# Editing a nanobody against a bacterial acylphosphatase

A protein surface that mixes charged and nonpolar side chains poses two chemical problems at once. A binder has to cover the nonpolar parts closely, and it has to offer partners to the polar groups it shields from water. Here the target was an acylphosphatase from Gammaproteobacteria, and the binder was a 124-residue nanobody. All structures and binding effects below are model predictions, not experimental findings.

Target sequence: MNEQGPICYTGTVSGKVQGVFFRAEARENARRLGLTGWARNLRDGRVEFMVCGDRDPVETFVSWLHQGTPLSKVDEVRLTSAPYKQFSGFEILKDHD

Starting nanobody: QVQLVESGGGLVQAGGSLRLSCAASRRIRNINYMAWFRQAPGKEREFVAKIFWILGSATYGDSVKGRFTISRDKGKNTVYLQMDSLKPEDTAVYYCAASTSLYGSNAEGDYDYWGQGTQVTVSS

Predicted starting complex, target first:
Amino acid sequence: MNEQGPICYTGTVSGKVQGVFFRAEARENARRLGLTGWARNLRDGRVEFMVCGDRDPVETFVSWLHQGTPLSKVDEVRLTSAPYKQFSGFEILKDHD
Amino acid sequence: QVQLVESGGGLVQAGGSLRLSCAASRRIRNINYMAWFRQAPGKEREFVAKIFWILGSATYGDSVKGRFTISRDKGKNTVYLQMDSLKPEDTAVYYCAASTSLYGSNAEGDYDYWGQGTQVTVSS
């Protein structure tokens, strides 16, 4: 039983998370889970993201963010609830400051 | 090895309350969910409640929604089940469980660690 409608979280991932396929795997996981949003690299070495969808798939995605890719080392994931927003898919965006 | 230890079970009159606790003997790496299940004699194990460890969001089985509250204390590696407005139908052995899998569900097969159970008996 789904207790809530769709939700969104935005946040950042710190550690060895750029140049290790992190964003590509995030997109693949999000698409497999039916989630929408985006991910992008920040100039300071973090990955920034927004993820939206049903609560259980979002929780699975958040769990994956803490695990990362085999080549990555995730030090911290910061999350903030965000108002729901409609995206057409999950995309990798241009790098951002 | 990690052990889950339940406590707080016992005998209570209908309409009463109990609070169950479940502590891990040491921190479980990559824990995603902790949950409570219960099993009455002659019945299959039933999902009661789960909590997403990272964010604390809770999900409840229909038979307990509104009466039971799951919570956790990450610093103590402990999950709690506050049981209010207890009914004789709540009589069962209550099991604590933990999952490290990425996908959480209400199915017992998705849980990797289990406690030994604590008896809750609700008398009319």

Residues are numbered sequentially along each chain, without an antibody numbering scheme. Every edit was in the nanobody, and each mutant was built on the best design so far. The starting design could not be placed reliably on the target.

## The CDR loops

The predicted affinity conferred by Y33N/S57Y/T59Y trailed that of the starting design. These edits removed an aromatic ring from CDR1 and put two in place of small hydroxyl side chains in CDR2. Neither design had a dependable binding mode, so contacts could not explain the loss.

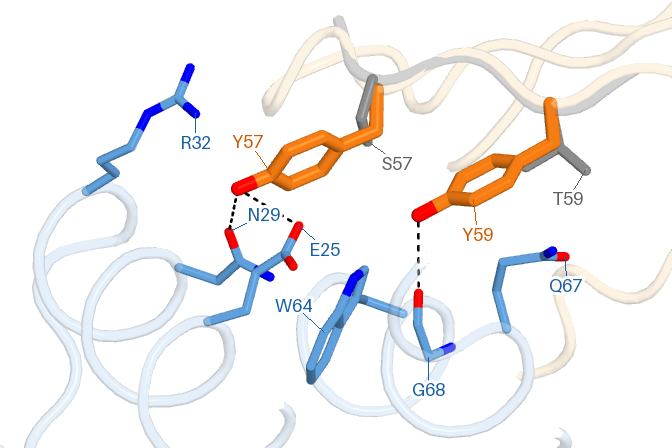
S57Y/T59Y near target E25, N29, R32, W64, Q67 and G68, with the old binder laid onto the new pose (old side chains gray, new ones orange, target residues blue). The close-ups each come from a single predicted structure, whose polar contacts are dashed; the text follows the consensus of the predictions, so the two can differ.

Modelled binding with F52P/I54Y worsened. Proline replaced a CDR2 ring and restricted the backbone, while tyrosine added bulk nearby. The pose stayed uncertain, and the two effects could not be separated.

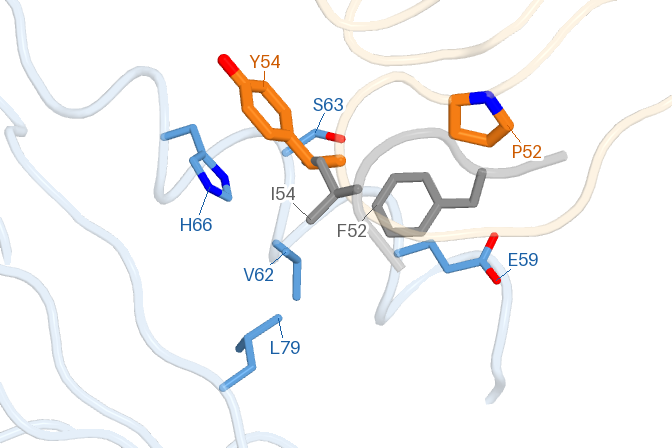
F52P/I54Y with target E59, V62, S63, H66 and L79.

For the binder carrying F52Y/L55Y, predicted association was disfavored relative to the starting design. Both CDR2 positions traded a purely nonpolar side chain for a ring bearing a hydroxyl, and no reliable pose emerged.

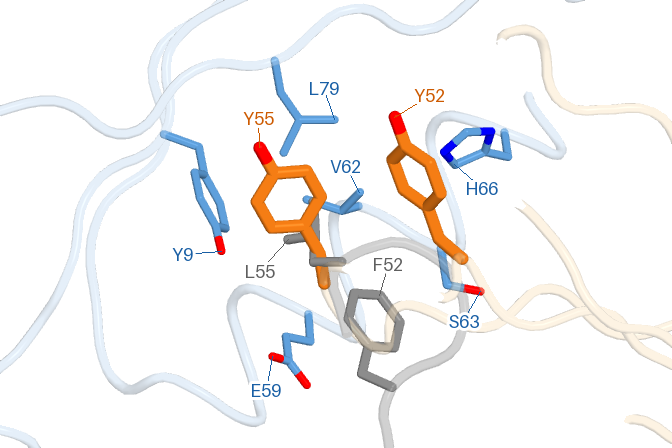
F52Y/L55Y with target Y9, E59, V62, S63, H66 and L79.

For F52Q/S57N, the computed call was weaker binding. The two amides gave CDR2 more hydrogen-bonding groups at the cost of a ring, but the nanobody's placement remained unresolved.

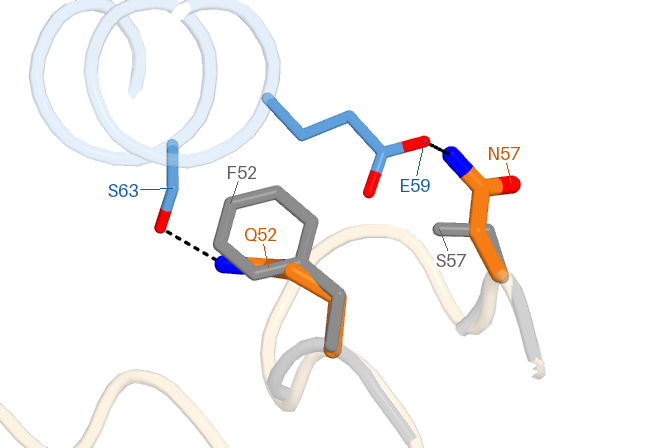
F52Q/S57N near target E59 and S63, with the old binder laid onto the new pose.

In the presence of F52I/I54V, modelled binding appeared diminished. Both CDR2 side chains became smaller while staying hydrophobic. Again there were no trustworthy contacts to interpret.

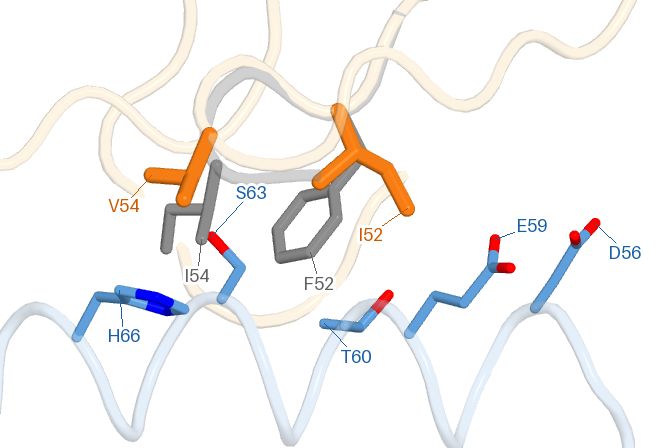
F52I/I54V near target D56, E59, T60, S63 and H66, with the old binder laid onto the new pose.

Taken alone, the G104P variant was predicted to bind less tightly than the starting design. Replacing glycine with proline restricts the shapes CDR3 can adopt, and in this background it did not settle the pose.

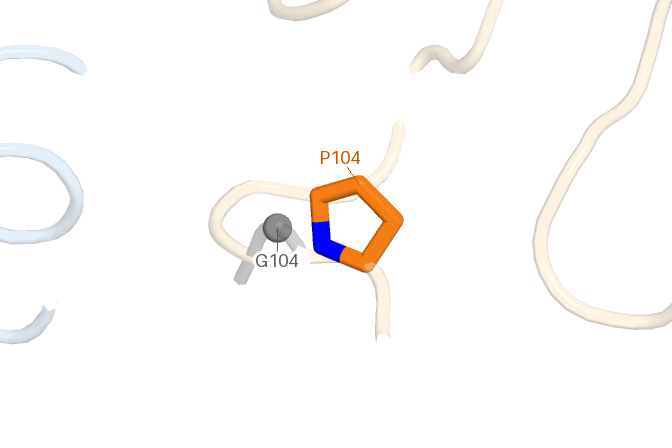
G104P, with no target residue close enough to be drawn.

The expected affinity conferred by F52L/I54V/Y103F fell short of the starting design's. This mutant trimmed two CDR2 side chains and removed a hydroxyl from CDR3. Its position on the target was still unclear, so the loss had no structural explanation.

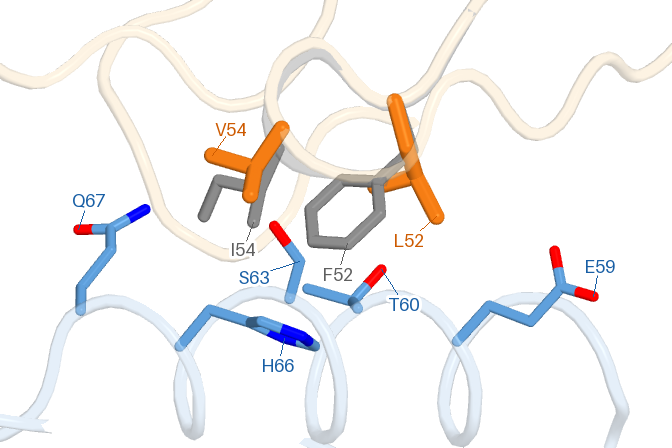
F52L/I54V near target E59, T60, S63, H66 and Q67, with the old binder laid onto the new pose.

Predicted binding with D110Y improved greatly, and this mutant became the best design so far. The nanobody now had a pose that could be interpreted, yet Y110 in CDR3 made no consistent contact with the target. The benefit was therefore probably indirect. Removing the carboxylate may have changed the loop's preferred shape or the binder's charge balance, but the contacts did not say.

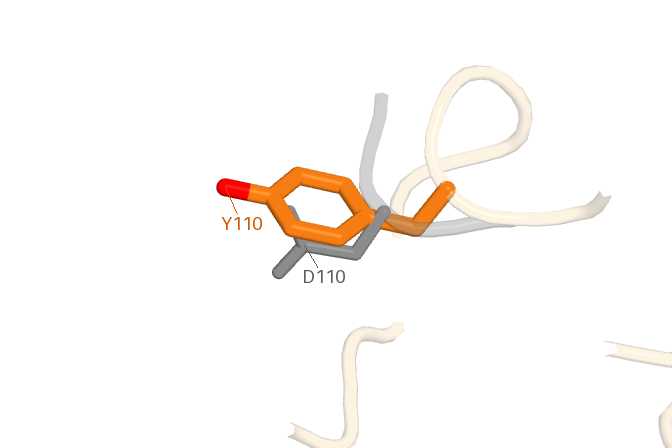
D110Y, with no target residue close enough to be drawn.

## Along the target helix

For the binder carrying I54Y/L102P, modelled association was favored over the best design so far, and both edits were kept. In CDR2, I54 had rested against target V62 and H66. The larger Y54 retained those neighbors and also reached S63, as suits a broad ring lying along a helix.

In CDR3, P102 preserved the backbone hydrogen bond that L102 had made to target T60, but gave up the leucine's contact with S63. Coverage of S63 thus passed from one loop to the other, though neither edit could be credited alone. I54Y had lost earlier, when paired with F52P in a background without a settled pose.

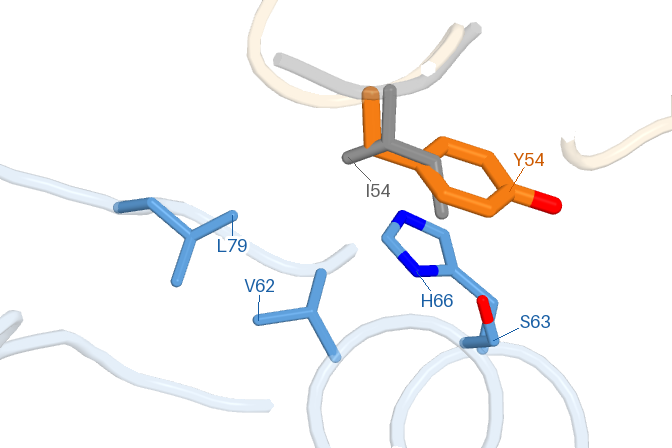
I54Y with target V62, S63, H66 and L79.

For A58T/G104P, the computed call was stronger binding, and the pair was carried forward. Binder position 58 in CDR2 hydrogen-bonded to target R55 through the backbone both before and after. The new contact came from P104, which lay against target D56, whereas the glycine had had no steady partner.

Proline may have supplied both surface and a stiffer CDR3. Since G104P alone had lost in the starting design, any benefit presumably depended on the intervening edits or on T58.

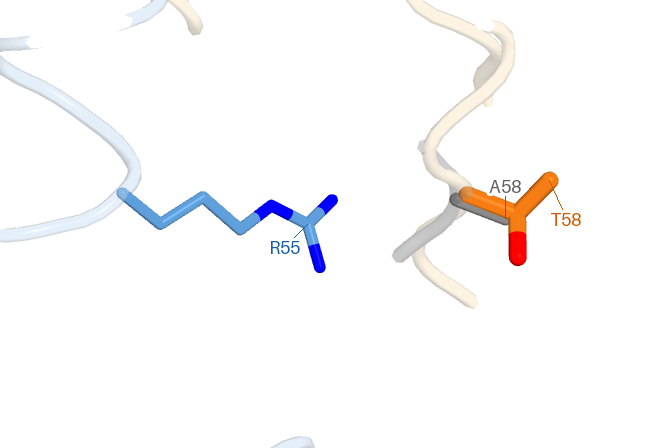
A58T with target R55.

In the presence of G109E, predicted binding appeared essentially unaffected. Neither glycine nor glutamate at this CDR3 position engaged the target consistently, so the added charge probably faced solvent. The edit was not kept.

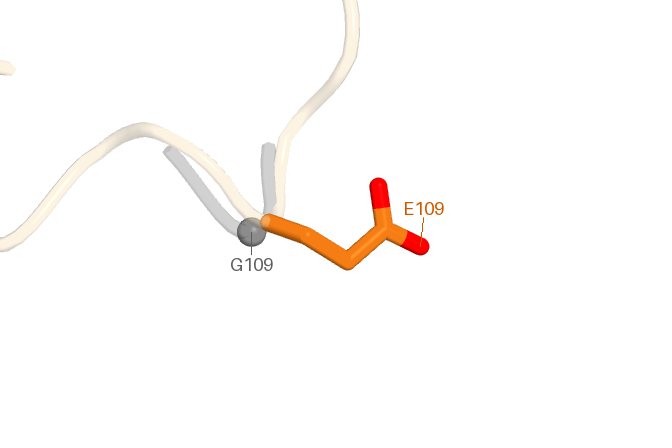
G109E, with no target residue close enough to be drawn.

## Where helix meets strand

Taken as a whole, the S57F/N106T/Y110R variant was predicted to bind more tightly, and it became the best design so far. In CDR2, S57 had hydrogen-bonded to target E59. F57 gave up that bond and instead nestled against I7 and Y9 on a target strand and R55 and E59 on the helix. A phenyl ring suits such a spot, since it can cover both hydrophobic residues and the methylene stems of charged ones.

CDR3 positions 106 and 110 had no lasting target contact before or after. Binder K50 came close to target R55, a potentially repulsive pairing. The contacts pointed to F57 as the source of the gain, although this mutant did not isolate it.

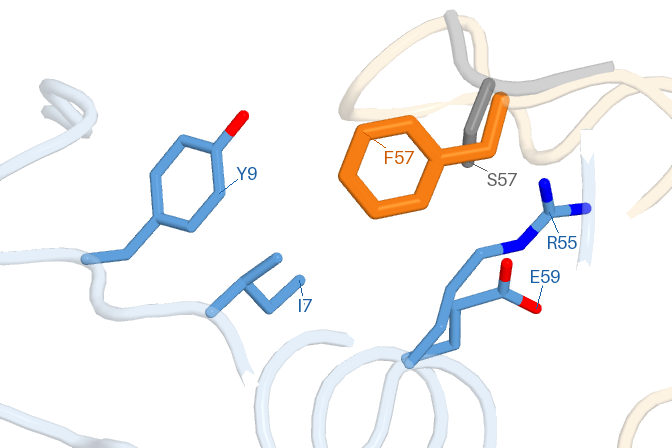
S57F with target I7, Y9, R55 and E59.

## Around target E59 and R55

The predicted affinity conferred by F52L fell far below that of the best design so far. Binder F52 had lain against target E59 and V62. Leucine touched R55 and E59 but lost V62, and the pose shifted. Binder Y33 lost both its hydrogen bond and its packing with E59.

New backbone hydrogen bonds linked binder N30 and I31 to target S63 and binder W53 to E59, and K50 moved away from R55, but these did not compensate. This single edit suggested that the flat phenyl ring held the surrounding interface in register in a way that a branched hydrophobe could not.

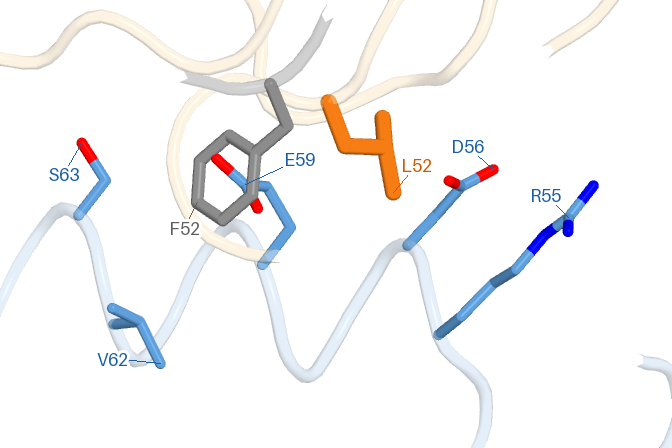
F52L with target R55, D56, E59, V62 and S63.

Modelled binding with Y33W/F52Y worsened sharply. Binder Y33 and F52 had both leaned on target E59, with Y33 also hydrogen-bonding to it and F52 reaching V62. The mutant could no longer be placed with confidence. Tryptophan is bulkier and lacks the tyrosine hydroxyl, while Y52 might have pushed a polar group toward V62. Either could have been responsible, but keeping both positions aromatic was not enough.

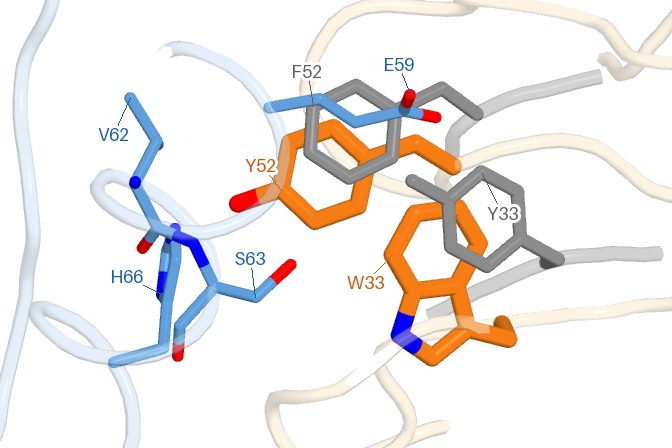
Y33W/F52Y with target E59, V62, S63 and H66.

For the binder carrying K50R/Y103V, predicted association was disfavored relative to the best design so far. R50 in CDR2 left a positive charge beside target R55, just as lysine had. In CDR3, Y103 had hydrogen-bonded to target R32 and covered T60, whereas valine lost the bond and only grazed T60.

Elsewhere, binder F57 picked up target M1 and binder Y54 lost S63. The loss of tyrosine's reach and hydroxyl was the likelier cause, though the edits were not tried separately.

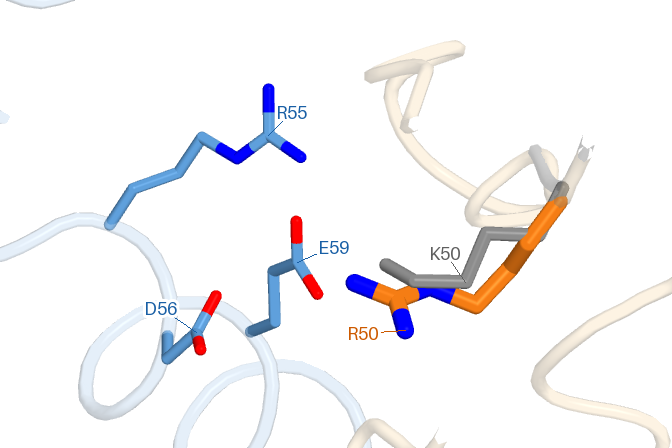
K50R with target R55, D56 and E59.

## The CDR2 face and its neighbors

For Y54I/F57S, the computed call was much weaker binding. Both positions returned to their starting residues. I54 kept target V62 and H66 but lost S63. S57 regained its hydrogen bond to E59 and touched R55, but no longer reached I7 or Y9.

Binder N32 gained a hydrogen bond to target S63, while Y33 lost its packing against E59. The added polar bonds apparently could not replace the surface that the two rings had covered.

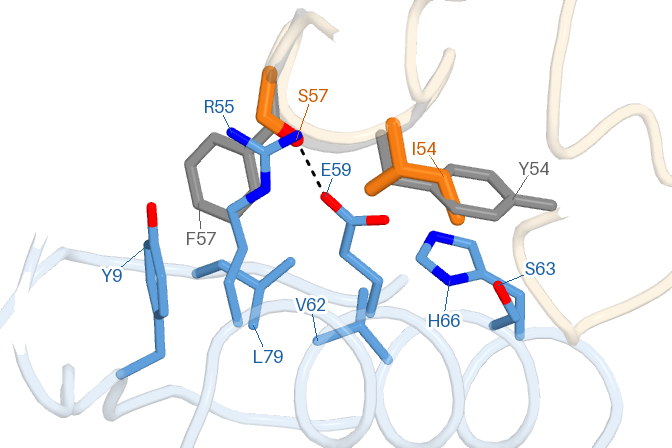
Y54I/F57S with target Y9, R55, E59, V62, S63, H66 and L79.

In the presence of Y33N/F52K, predicted binding appeared greatly diminished. N33 lost the tyrosine's hold on target E59. K52 lay along D56 and E59 and formed a salt bridge with D56, but left V62.

The pose moved, creating backbone hydrogen bonds from binder I31 to target S63 and from binder W53 and Y54 to E59, and separating K50 from R55. However, binder L55 came off target L79 and binder F57 came off Y9. A solvent-exposed salt bridge often yields little, and this one probably could not offset the lost nonpolar packing.

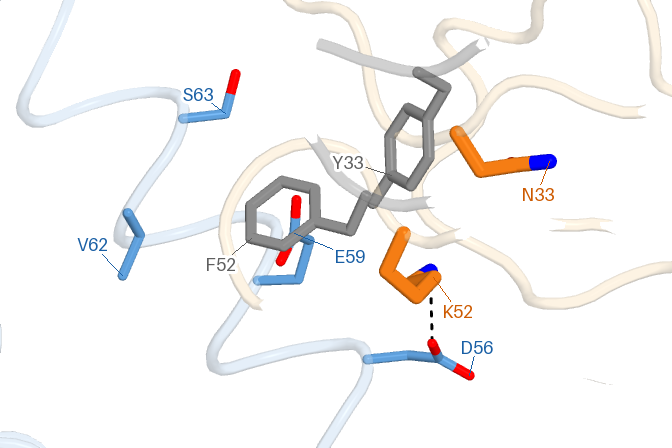
Y33N/F52K with target D56, E59, V62 and S63.

Taken alone, the F57I variant was expected to bind far less tightly than the best design so far. Isoleucine still touched target R55 and E59 but, like serine, missed I7 and Y9. This isolated the importance of binder position 57 and suggested that it needed reach across to the strand as well as hydrophobicity.

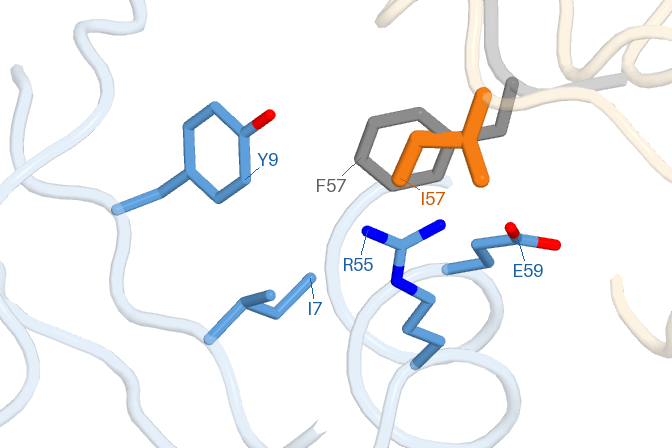
F57I with target I7, Y9, R55 and E59.

The modelled affinity conferred by F52V/T58H trailed that of the best design so far by a wide margin. No reliable pose remained in which to trace F52's former contacts with target E59 and V62, or T58's backbone bond to R55. Shrinking position 52 fitted the earlier result with leucine, but the bulkier H58 may also have contributed.

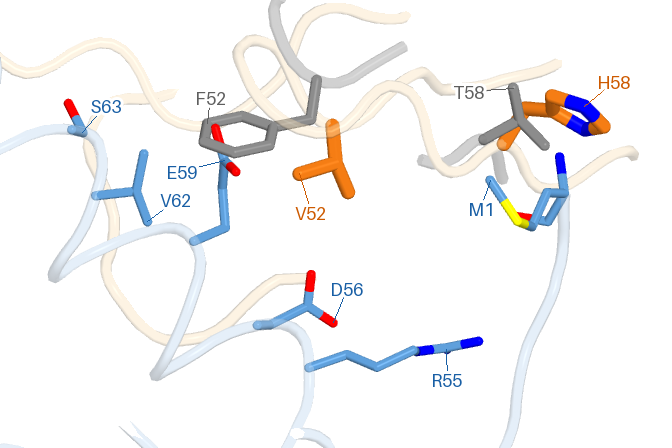
F52V/T58H with target M1, R55, D56, E59, V62 and S63.

## What this surface asks of a binder

The best design overall was the mutant that introduced S57F/N106T/Y110R. Relative to the start it carried I54Y/S57F/A58T/L102P/G104P/N106T/D110R, with far stronger predicted binding and a confidently modelled interface.

Final nanobody: QVQLVESGGGLVQAGGSLRLSCAASRRIRNINYMAWFRQAPGKEREFVAKIFWYLGFTTYGDSVKGRFTISRDKGKNTVYLQMDSLKPEDTAVYYCAASTSPYPSTAEGRYDYWGQGTQVTVSS

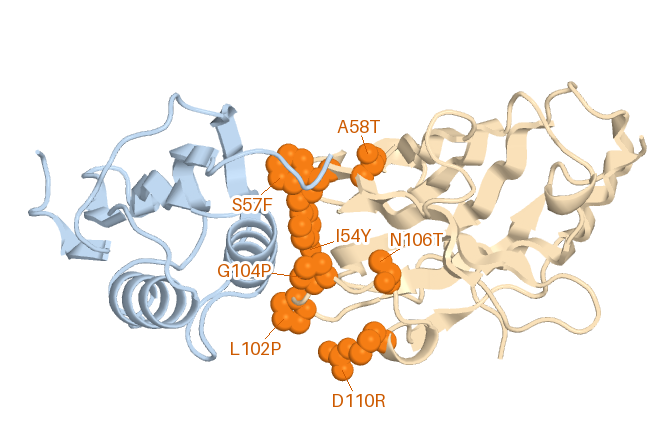
The whole final complex, with the target pale blue, the binder pale orange and the side chains that differ from the start as orange spheres.

The predictions favored aromatic coverage of the target helix from R55 to H66 and of the adjoining strands. Single edits gave the clearest support to phenylalanine at binder 52, over target E59 and V62, and at binder 57, bridging the helix to I7 and Y9. Binder Y54 extended the cover across V62, S63 and H66, nonpolar L55 met Y9 and L79, and N32 rested on S63.

The favored polar contacts accompanied this packing. Tyrosines at binder 33 and 103 combined surface contact with hydrogen bonds to target E59 and R32, respectively. Binder T58, through the backbone, and T59 bonded to target R55. In CDR3, P102 kept a backbone bond to target T60 and P104 lay against D56. Away from direct contact, the predictions preferred tyrosine to aspartate at binder 110 and accommodated arginine there.

The predictions argued against swapping either key phenylalanine for a smaller aliphatic residue, and against trading ring packing for extra hydrogen bonds or a salt bridge. Every mutant that changed F52 lost, including those with tyrosine there. Binder K50 remained beside target R55, and whether a neutral or acidic residue would suit that position better was left untested.